# Reshaping a nanobody's interface with a NUDIX protein

The target, a NUDIX domain-containing protein from Actinomycetes: MEMIDFVDADDRVVGRGQRGGARDAGLHYRVAATVVLSADRVLVYRRPGTAGVYPGHHDVLVGGTVRSGESYRQAAERELAEEFGIRPVLREAVRERRESPIGPCHLAVYLAEARGRLRPDPAEVDHHELLSVAEVLARPPRPFVAVGLAVLRRLFREHPDAFRREPLP

The starting nanobody (VHH): QVQLVESGGGLVQAGDSLRLSCAASGRTDGTVVIGWFRQAPGKERERVASIYVLTDKTDYADSVKGRFTISRDNAKRTLYLQMNTLKPEDTAVYYCAAFFSNGKWYWGQGTQVTVSS

Structure prediction before any mutation:
């Protein structure tokens, strides 16, 4: 059983345990995710129809729950390695509280540049491609995880230098 | 398995005080949060006050801050809720509850608090 840290609204550890059941306790859990870019394109993936959460949905957030003993960055790195077989340099871009299917959470979102070959895990990813960010925001593939679109829109607005067609020097 | 038994409810007038007790028996190791919840007729159950076991930090719903105090006596395995300056909107069934590291909640049977105007 995977153990996580439970945190309060200020992201301070107040307990440890198995994921689930914490919604009404005033407990939050930690989530780390990465939006993977290549110039003005973003990695969009689709969950298998057999996925437990959001089956068959598209998303731009590659990530999951932070384990007990991990930092947000460590969890983001682990999830990228597990889901796509990559270890890019991560830059933290968003930190916010959000509601999730399993309760309130603190979400840390990182930006990363896609480099090298992606090796998707078919248990988590049944399709992936790099799509124009402008096209995804205007006409996202359906169905799409709403939090992923909201975060992408926020990143496009708040970090426009990350979405340039030219690599930074 | 933990068992939780509330006591101390009753009928009181607005402005009165009341103290609820919750006796815990059975297995209590692995408790993450212990606290008091309430449910008024026609409303969803809401958290009133809680203690995070690891840190002893307390947390209160905005509607009861400054009026209610949660405390515990570990030697007696008892959780308390001191309710001062009671209002008719505090009328509810009050439940003692514990959330464990196995991801499960355990609930008492509840005790009725009725505050008349």
């Amino acid at each position: 059983m995977e153990m996580i840290d439970f945190v309060d609204a200020d992201d301070r550890v107040v307990g440890r345990g198995q994921r689930g059941g914490a919604r009404d306790a005033g407990l939050h859990y930690r989530v780390a995710a990465t939006v993977v870019l290549s110039a003005d394109r973003v990695l969009v993936y689709r969950r298998p129809g057999t996925a437990g959460v959001y089956p068959g949905h598209h998303d731009v957030l590659v990530g999951g729950t932070v384990r007990s003993g991990e930092s947000y960055r460590q969890a983001a790195e682990r999830e990228l390695a597990e889901e796509f077989g990559i270890r890019p340099v991560l830059r933290e871009a968003v930190r916010e509280r959000r509601e999730s299917p399993i309760g309130p959470c603190h979400l840390a979102v990182y930006l990363a540049e896609a480099r090298g070959r992606l090796r998707p895990d078919p248990a988590e990813v049944d399709h992936h491609e790099l799509l124009s960010v402008a096209e995804v925001l205007a006409r996202p593939p359906r169905p799409f995880v709403a939090v992923g679109l909201a975060v992408l829109r926020r990143l496009f607005r708040e970090h426009p230098d990350a979405f340039r067609r030219e690599p930074l020097p | 398995q933990v068992q939780l038994v509330e006591s101390g409810g009753g009928l009181v007038q607005a402005g009165d005080s009341l103290r609820l007790s919750c006796a815990a028996s059975g297995r209590t190791d692995g408790t993450v949060v212990i606290g008091w919840f309430r449910q008024a007729p026609g409303k969803e159950r809401e958290r009133v006050a809680s203690i995070y076991v690891l840190t002893d930090k307390t947390d209160y719903a905005d509607s009861v801050k400054g009026r209610f105090t949660i405390s515990r006596d570990n030697a007696k395995r008892t959780l308390y809720l001191q309710m001062n300056t009671l209002k008719p909107e505090d009328t509810a069934v009050y439940y003692c509850a514990a959330f464990f590291s196995n991801g499960k909640w355990y609930w008492g049977q509840g005790t009725q608090v009725t505050v008349s105007s």

The site lay near the target's N-terminus. Strands supplied Phe6 and Val14 through Gly17, a helix supplied Ala22, Asp24 and Ala25, and loops added Asp8, Val13, Gln18 through Gly21, Gly26 and Leu27. Residues are numbered sequentially along each chain, without an antibody numbering scheme.

All structures and outcomes were computed rather than measured, with each effect drawn from a comparison of predicted interfaces. Every round altered the best binder so far, called the baseline.

## Round 1: alanine in place of Gly103

Predicted affinity increased with alanine in place of Gly103 in CDR3. Glycine had grazed the target's Gln18, Gly20 and Gly21, and alanine added only a light touch on Arg19. Its methyl group may have filled a little space or steadied the loop. Ala103 was carried forward.

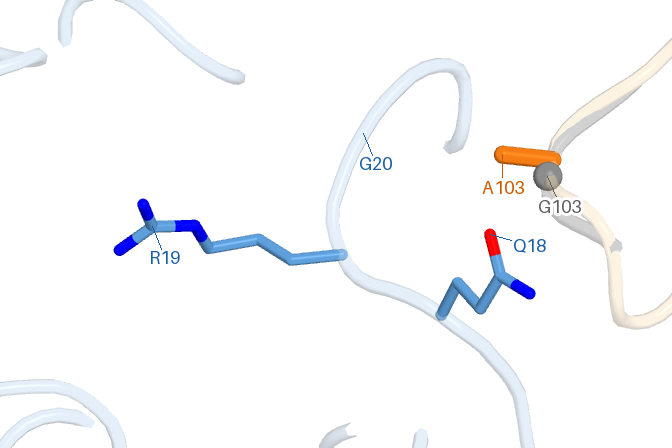
Alanine in place of Gly103 beside Gln18, Arg19 and Gly20, with the old side chain gray, the new one orange and target residues blue. Throughout, dashed lines are the polar contacts of just the one model drawn; the text goes by what most predictions agree on, which may be fewer bonds.

## Round 2: glutamate in place of Thr55

With glutamate in place of Thr55 in CDR2, modelled binding was reduced. Both residues rested against the target's Val14, but a carboxylate is costly to strip of water, and valine probably offered nothing in return. Threonine stayed.

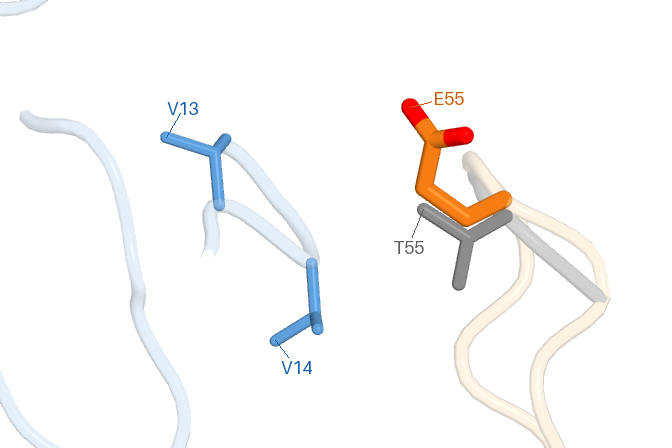
Glutamate in place of Thr55, near the target's Val13 and Val14.

## Round 3: threonine in place of Asn102

Threonine in place of Asn102 in CDR3 brought essentially no change in predicted affinity. Each merely brushed the target's Gln18, suggesting a peripheral position where either small polar residue would serve. The baseline kept asparagine.

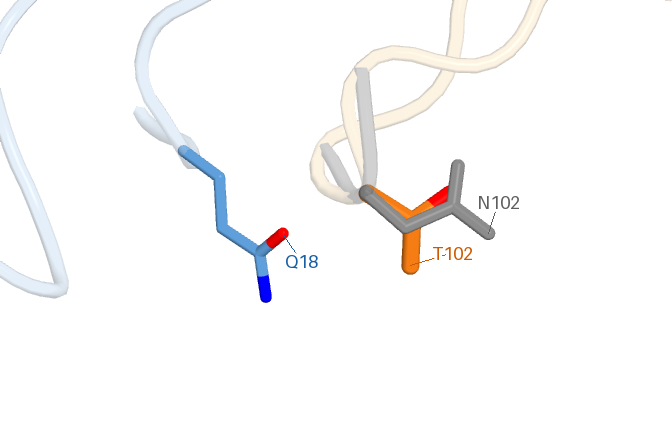
Threonine in place of Asn102, next to the target's Gln18.

## Round 4: arginine in place of Leu54

Arginine in place of Leu54 in CDR2 was predicted to destabilize binding. Leucine had lain across the target's Val14 and Gly15, whereas arginine packed only against Val14. A long, charged side chain apparently covered this stretch of strand less well, and leucine was retained.

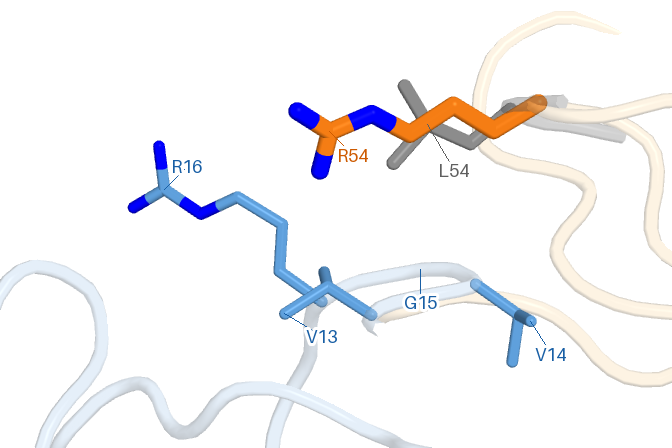
Arginine in place of Leu54, alongside target residues Val13 through Arg16.

## Round 5: isoleucine in place of Ser101

Relative to the baseline, isoleucine in place of Ser101 in CDR3 lowered predicted affinity. The backbone-to-backbone hydrogen bond with the target's Gln18 survived, and isoleucine added packing against Gly17, so the contacts did not explain the loss. A bulky, branched residue may have strained the loop. Serine stayed.

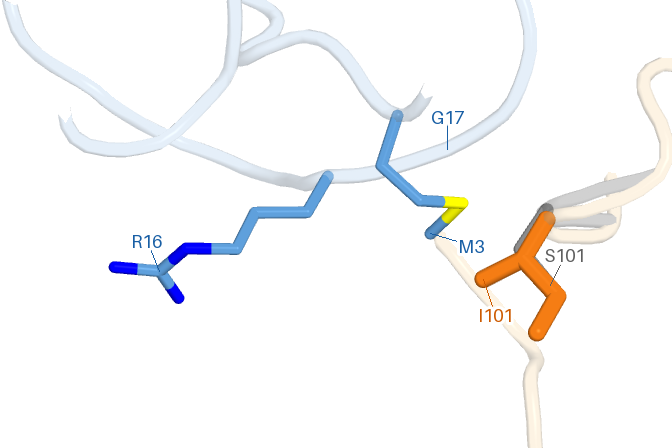
Isoleucine in place of Ser101, with the target's Met3, Arg16 and Gly17.

## Round 6: valine in place of Phe99

With valine in place of Phe99 in CDR3, the nanobody was expected to bind more loosely. The phenyl ring had nestled among the target's Phe6, Gly21, Ala22, Ala25 and Leu27, while valine only skimmed Gly21 and Ala25. It seemed too short for this hydrophobic patch, and Phe99 remained.

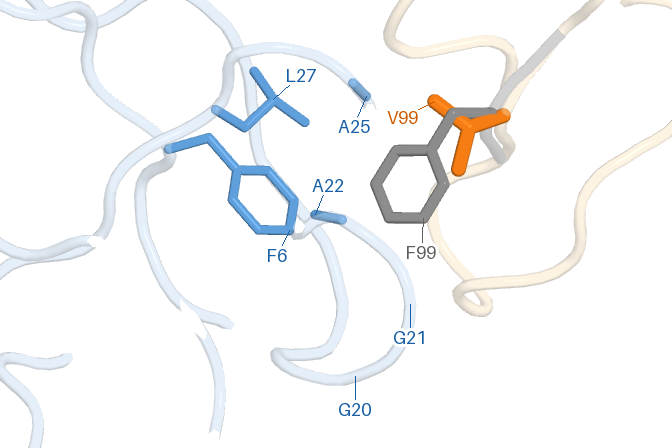
Valine in place of Phe99, amid the target's Phe6, Gly21, Ala22, Ala25 and Leu27.

## Round 7: valine in place of Thr55, phenylalanine in place of Trp105

Computed affinity rose with valine in place of Thr55 and phenylalanine in place of Trp105. Valine kept threonine's contact with the target's Val14, offering a methyl group where there had been a hydroxyl. In CDR3, phenylalanine preserved the packing against the target's Asp24 and Ala25 but gave up tryptophan's hydrogen bond to the Gly21 backbone.

A better nonpolar fit was plausible, though neither replacement could be credited alone. Both entered the baseline.

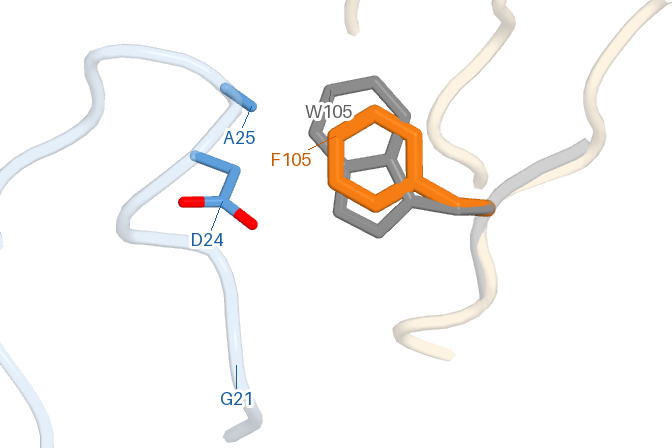
Phenylalanine in place of Trp105, beside the target's Gly21, Asp24 and Ala25.

## Round 8: methionine in place of Val55, valine in place of Phe99

With methionine in place of Val55 and valine in place of Phe99, predicted binding was greatly reduced. The original residues had covered the target's Val14 and the patch around Phe6, but the variant could not be placed reliably. Val99 had already been unfavorable alone and probably contributed, while methionine's share was unknown. Neither was kept.

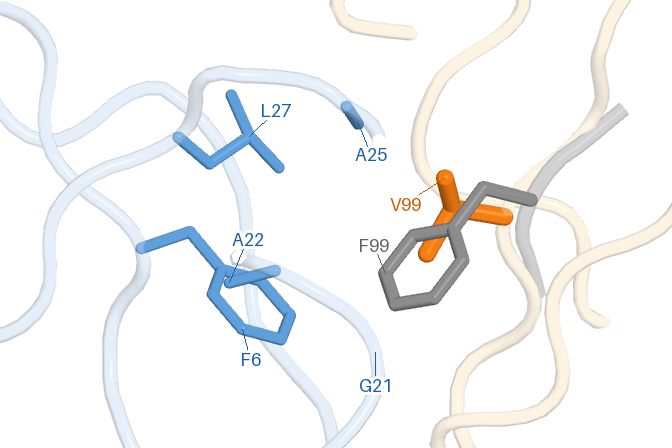
Valine in place of Phe99, with the target's Phe6, Gly21, Ala22, Ala25 and Leu27.

## Round 9: asparagine in place of Phe105

Asparagine in place of Phe105 gave a loss in predicted affinity. Packing against the target's Asp24 and Ala25 gave way to a faint contact with Gly21. The binder's Phe99 also picked up Asp24 while losing Phe6, Gly21 and Leu27, suggesting that a ring at 105 both covered the helix and helped position Phe99. Phe105 stayed.

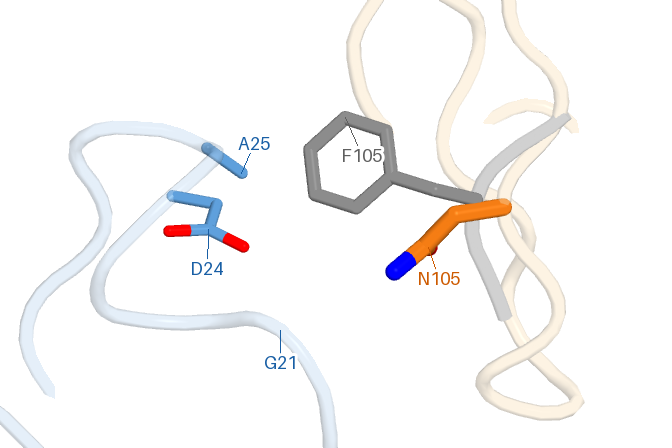
Asparagine in place of Phe105, near the target's Gly21, Asp24 and Ala25.

## Round 10: methionine in place of Val33

Methionine in place of Val33 in CDR1 was predicted to stabilize binding. Valine had touched the target's Leu27, whereas methionine leaned on Ala25. Elsewhere, the binder's Tyr52 gained a hydrogen bond to the Ala25 backbone, and its Ala103 settled against the target's Gln18. The longer, flexible side chain may have let the surfaces seat better. Met33 joined the baseline.

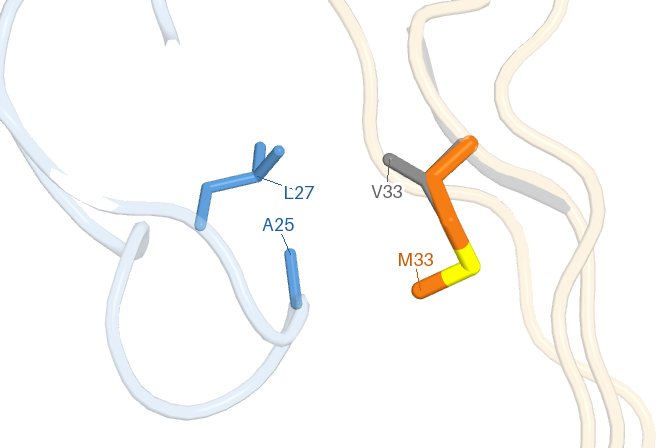
Methionine in place of Val33, by the target's Ala25 and Leu27.

## Round 11: valine in place of Met33, glycine in place of Ala103

Against the new baseline, valine in place of Met33 with glycine in place of Ala103 lowered computed affinity. Valine reached the target's Leu27 as well as Ala25, but the binder's Tyr52 lost its hydrogen bond. Glycine only grazed Gln18 and Gly20, where alanine had packed. This double reversal agreed with the earlier single replacements, and Met33 and Ala103 were retained.

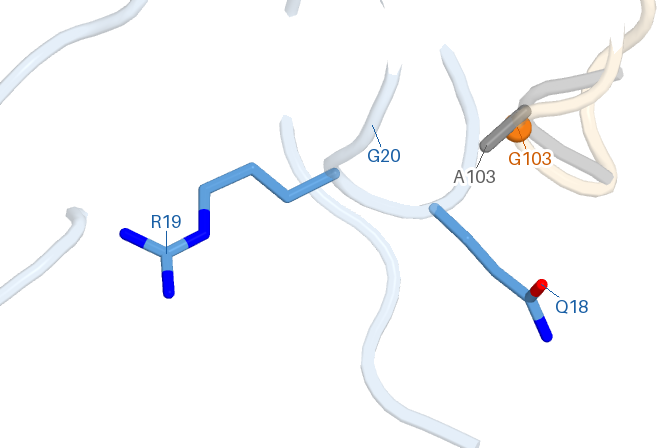
Glycine in place of Ala103, beside the target's Gln18, Arg19 and Gly20.

## Round 12: leucine in place of Val32, aspartate in place of Phe99

With leucine in place of Val32 in CDR1 and aspartate in place of Phe99, the nanobody was expected to bind far more loosely. Both original residues had pressed against the target's Phe6, and no dependable arrangement emerged for the variant. Burying a charge in that hydrophobic patch was a likely cost, although leucine might also have crowded it. The baseline stood.

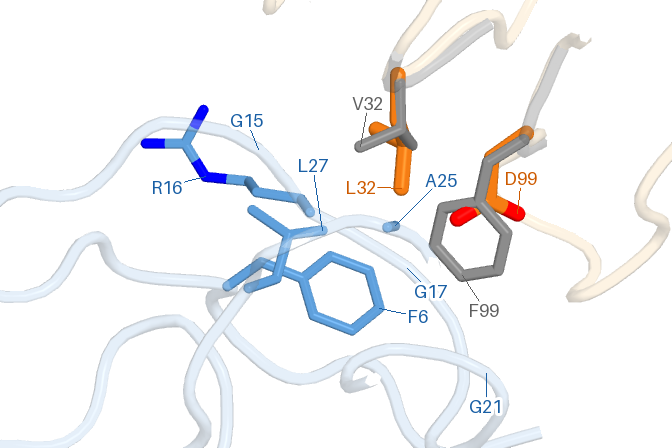
Leucine in place of Val32 and aspartate in place of Phe99, laid onto the baseline's pose near the target's Phe6, Ala25 and Leu27.

## Round 13: phenylalanine in place of both Tyr52 and Leu54

Predicted affinity decreased with phenylalanine in place of both Tyr52 and Leu54 in CDR2. Phe52 still packed against the target's Val14 and Leu27 but, lacking a hydroxyl, lost the hydrogen bond to Ala25. Phe54 kept Val14 and lost Gly15. The binder's Lys57 also came near the target's Arg12, another positive charge. Any of these shifts could have mattered, and the pair was dropped.

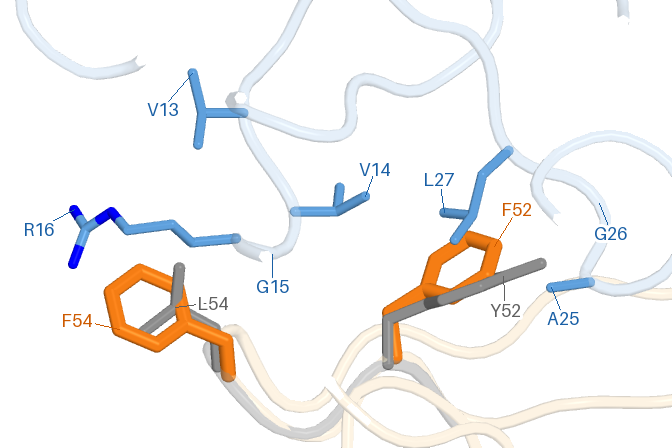
Phenylalanine in place of Tyr52 and Leu54, with the target's Val14, Gly15, Ala25 and Leu27.

## Round 14: tryptophan in place of Val32, asparagine in place of Tyr52

With tryptophan in place of Val32 and asparagine in place of Tyr52, modelled binding was sharply reduced, and the variant's position on the target was uncertain. Tryptophan may have been too large beside the target's Phe6, or asparagine too short to span Val14, Leu27 and the Ala25 backbone as tyrosine had. Neither was carried forward.

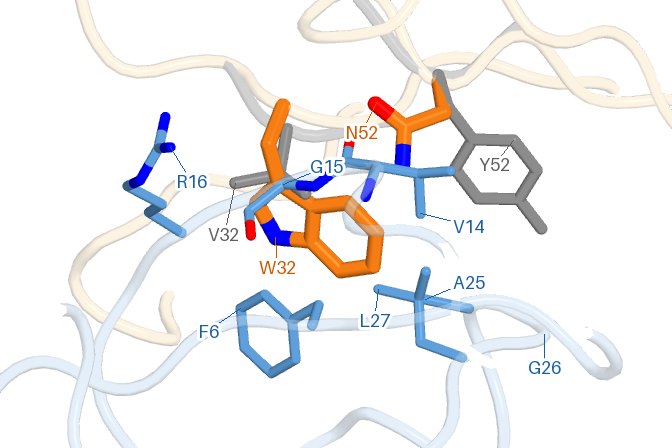
Tryptophan in place of Val32 and asparagine in place of Tyr52, laid onto the baseline's pose by the target's Phe6, Val14, Ala25 and Leu27.

## Round 15: leucine in place of Phe99

Leucine in place of Phe99 left predicted affinity about the same. It kept packing against the target's Gly21 but lost Phe6, Ala25 and Leu27. New contacts may have compensated, as the binder's Leu54 met the target's Arg16 and its Phe105 met Gly21. Given valine's earlier result, this position seemed to need hydrophobic reach more than an aromatic ring. Phe99 stayed.

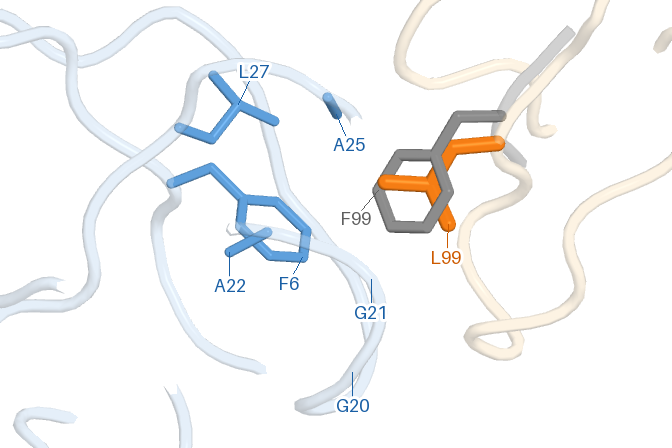
Leucine in place of Phe99, among the target's Phe6, Gly21, Ala25 and Leu27.

## Round 16: arginine in place of Val32

Arginine in place of Val32 was predicted to destabilize binding severely. It traded packing against the target's Phe6 for a hydrogen bond to the Arg16 backbone, while the binder's Leu54 lost both Val14 and Gly15. The new bond apparently could not repay the disrupted nonpolar packing. Valine remained.

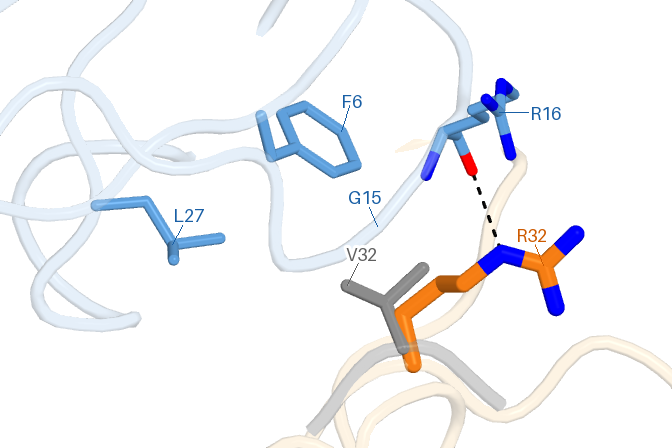
Arginine in place of Val32, near the target's Phe6, Gly15, Arg16 and Leu27.

## Round 17: isoleucine in place of Tyr52, proline in place of Phe105

Isoleucine in place of Tyr52 with proline in place of Phe105 lowered predicted affinity steeply, leaving no trustworthy model of the complex. The pair removed two rings that had contacted the target's helix, along with the hydroxyl available to the Ala25 backbone. Proline may also have distorted CDR3, but the effects could not be separated. The baseline was unchanged.

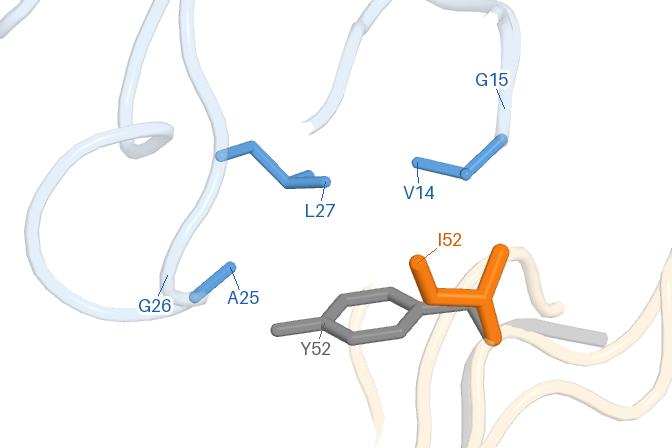
Isoleucine in place of Tyr52, laid onto the baseline's pose beside the target's Val14, Ala25 and Leu27.

## The resulting nanobody

The best design overall came from round 10: QVQLVESGGGLVQAGDSLRLSCAASGRTDGTVMIGWFRQAPGKERERVASIYVLVDKTDYADSVKGRFTISRDNAKRTLYLQMNTLKPEDTAVYYCAAFFSNAKFYWGQGTQVTVSS

It carried methionine in place of Val33, valine in place of Thr55, alanine in place of Gly103 and phenylalanine in place of Trp105. Its interface was modelled with confidence, and its predicted binding was far better than that of the starting nanobody.

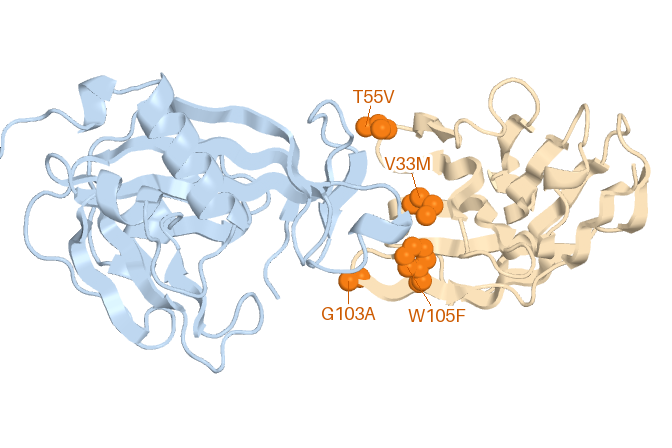
The whole final complex, with the target pale blue, the binder pale orange and side chains that differ from the start as orange spheres.

## What this target wants from a binder

The predictions favored closely fitted nonpolar side chains over three areas. Around the target's Phe6 and Leu27, they favored the binder's compact Val32 and a sizable hydrophobe at 99, either phenylalanine or leucine. Along the target's Val14 and Gly15, the best design used Leu54 and Val55. At the helix, it used Met33 and Phe105, supported by framework residues Phe37 against the target's Asp24 and Arg47 against Ala25.

A few polar links accompanied this packing. The binder's Tyr52 combined a ring with a hydrogen bond to the target's Ala25 backbone, though it was never replaced alone. Ser101 bonded backbone to backbone with the target's Gln18, and Lys57, which went untested, formed a salt bridge with Asp8. Near Gln18, the predictions preferred serine to isoleucine at binder position 101 and alanine to glycine at 103, while 102 tolerated threonine.

They argued against arginine at binder positions 32 and 54, glutamate at 55, a side chain as short as valine at 99, and a small polar one at 105. An added contact or hydrogen bond did not by itself ensure better predicted binding, especially when the surrounding packing was disturbed.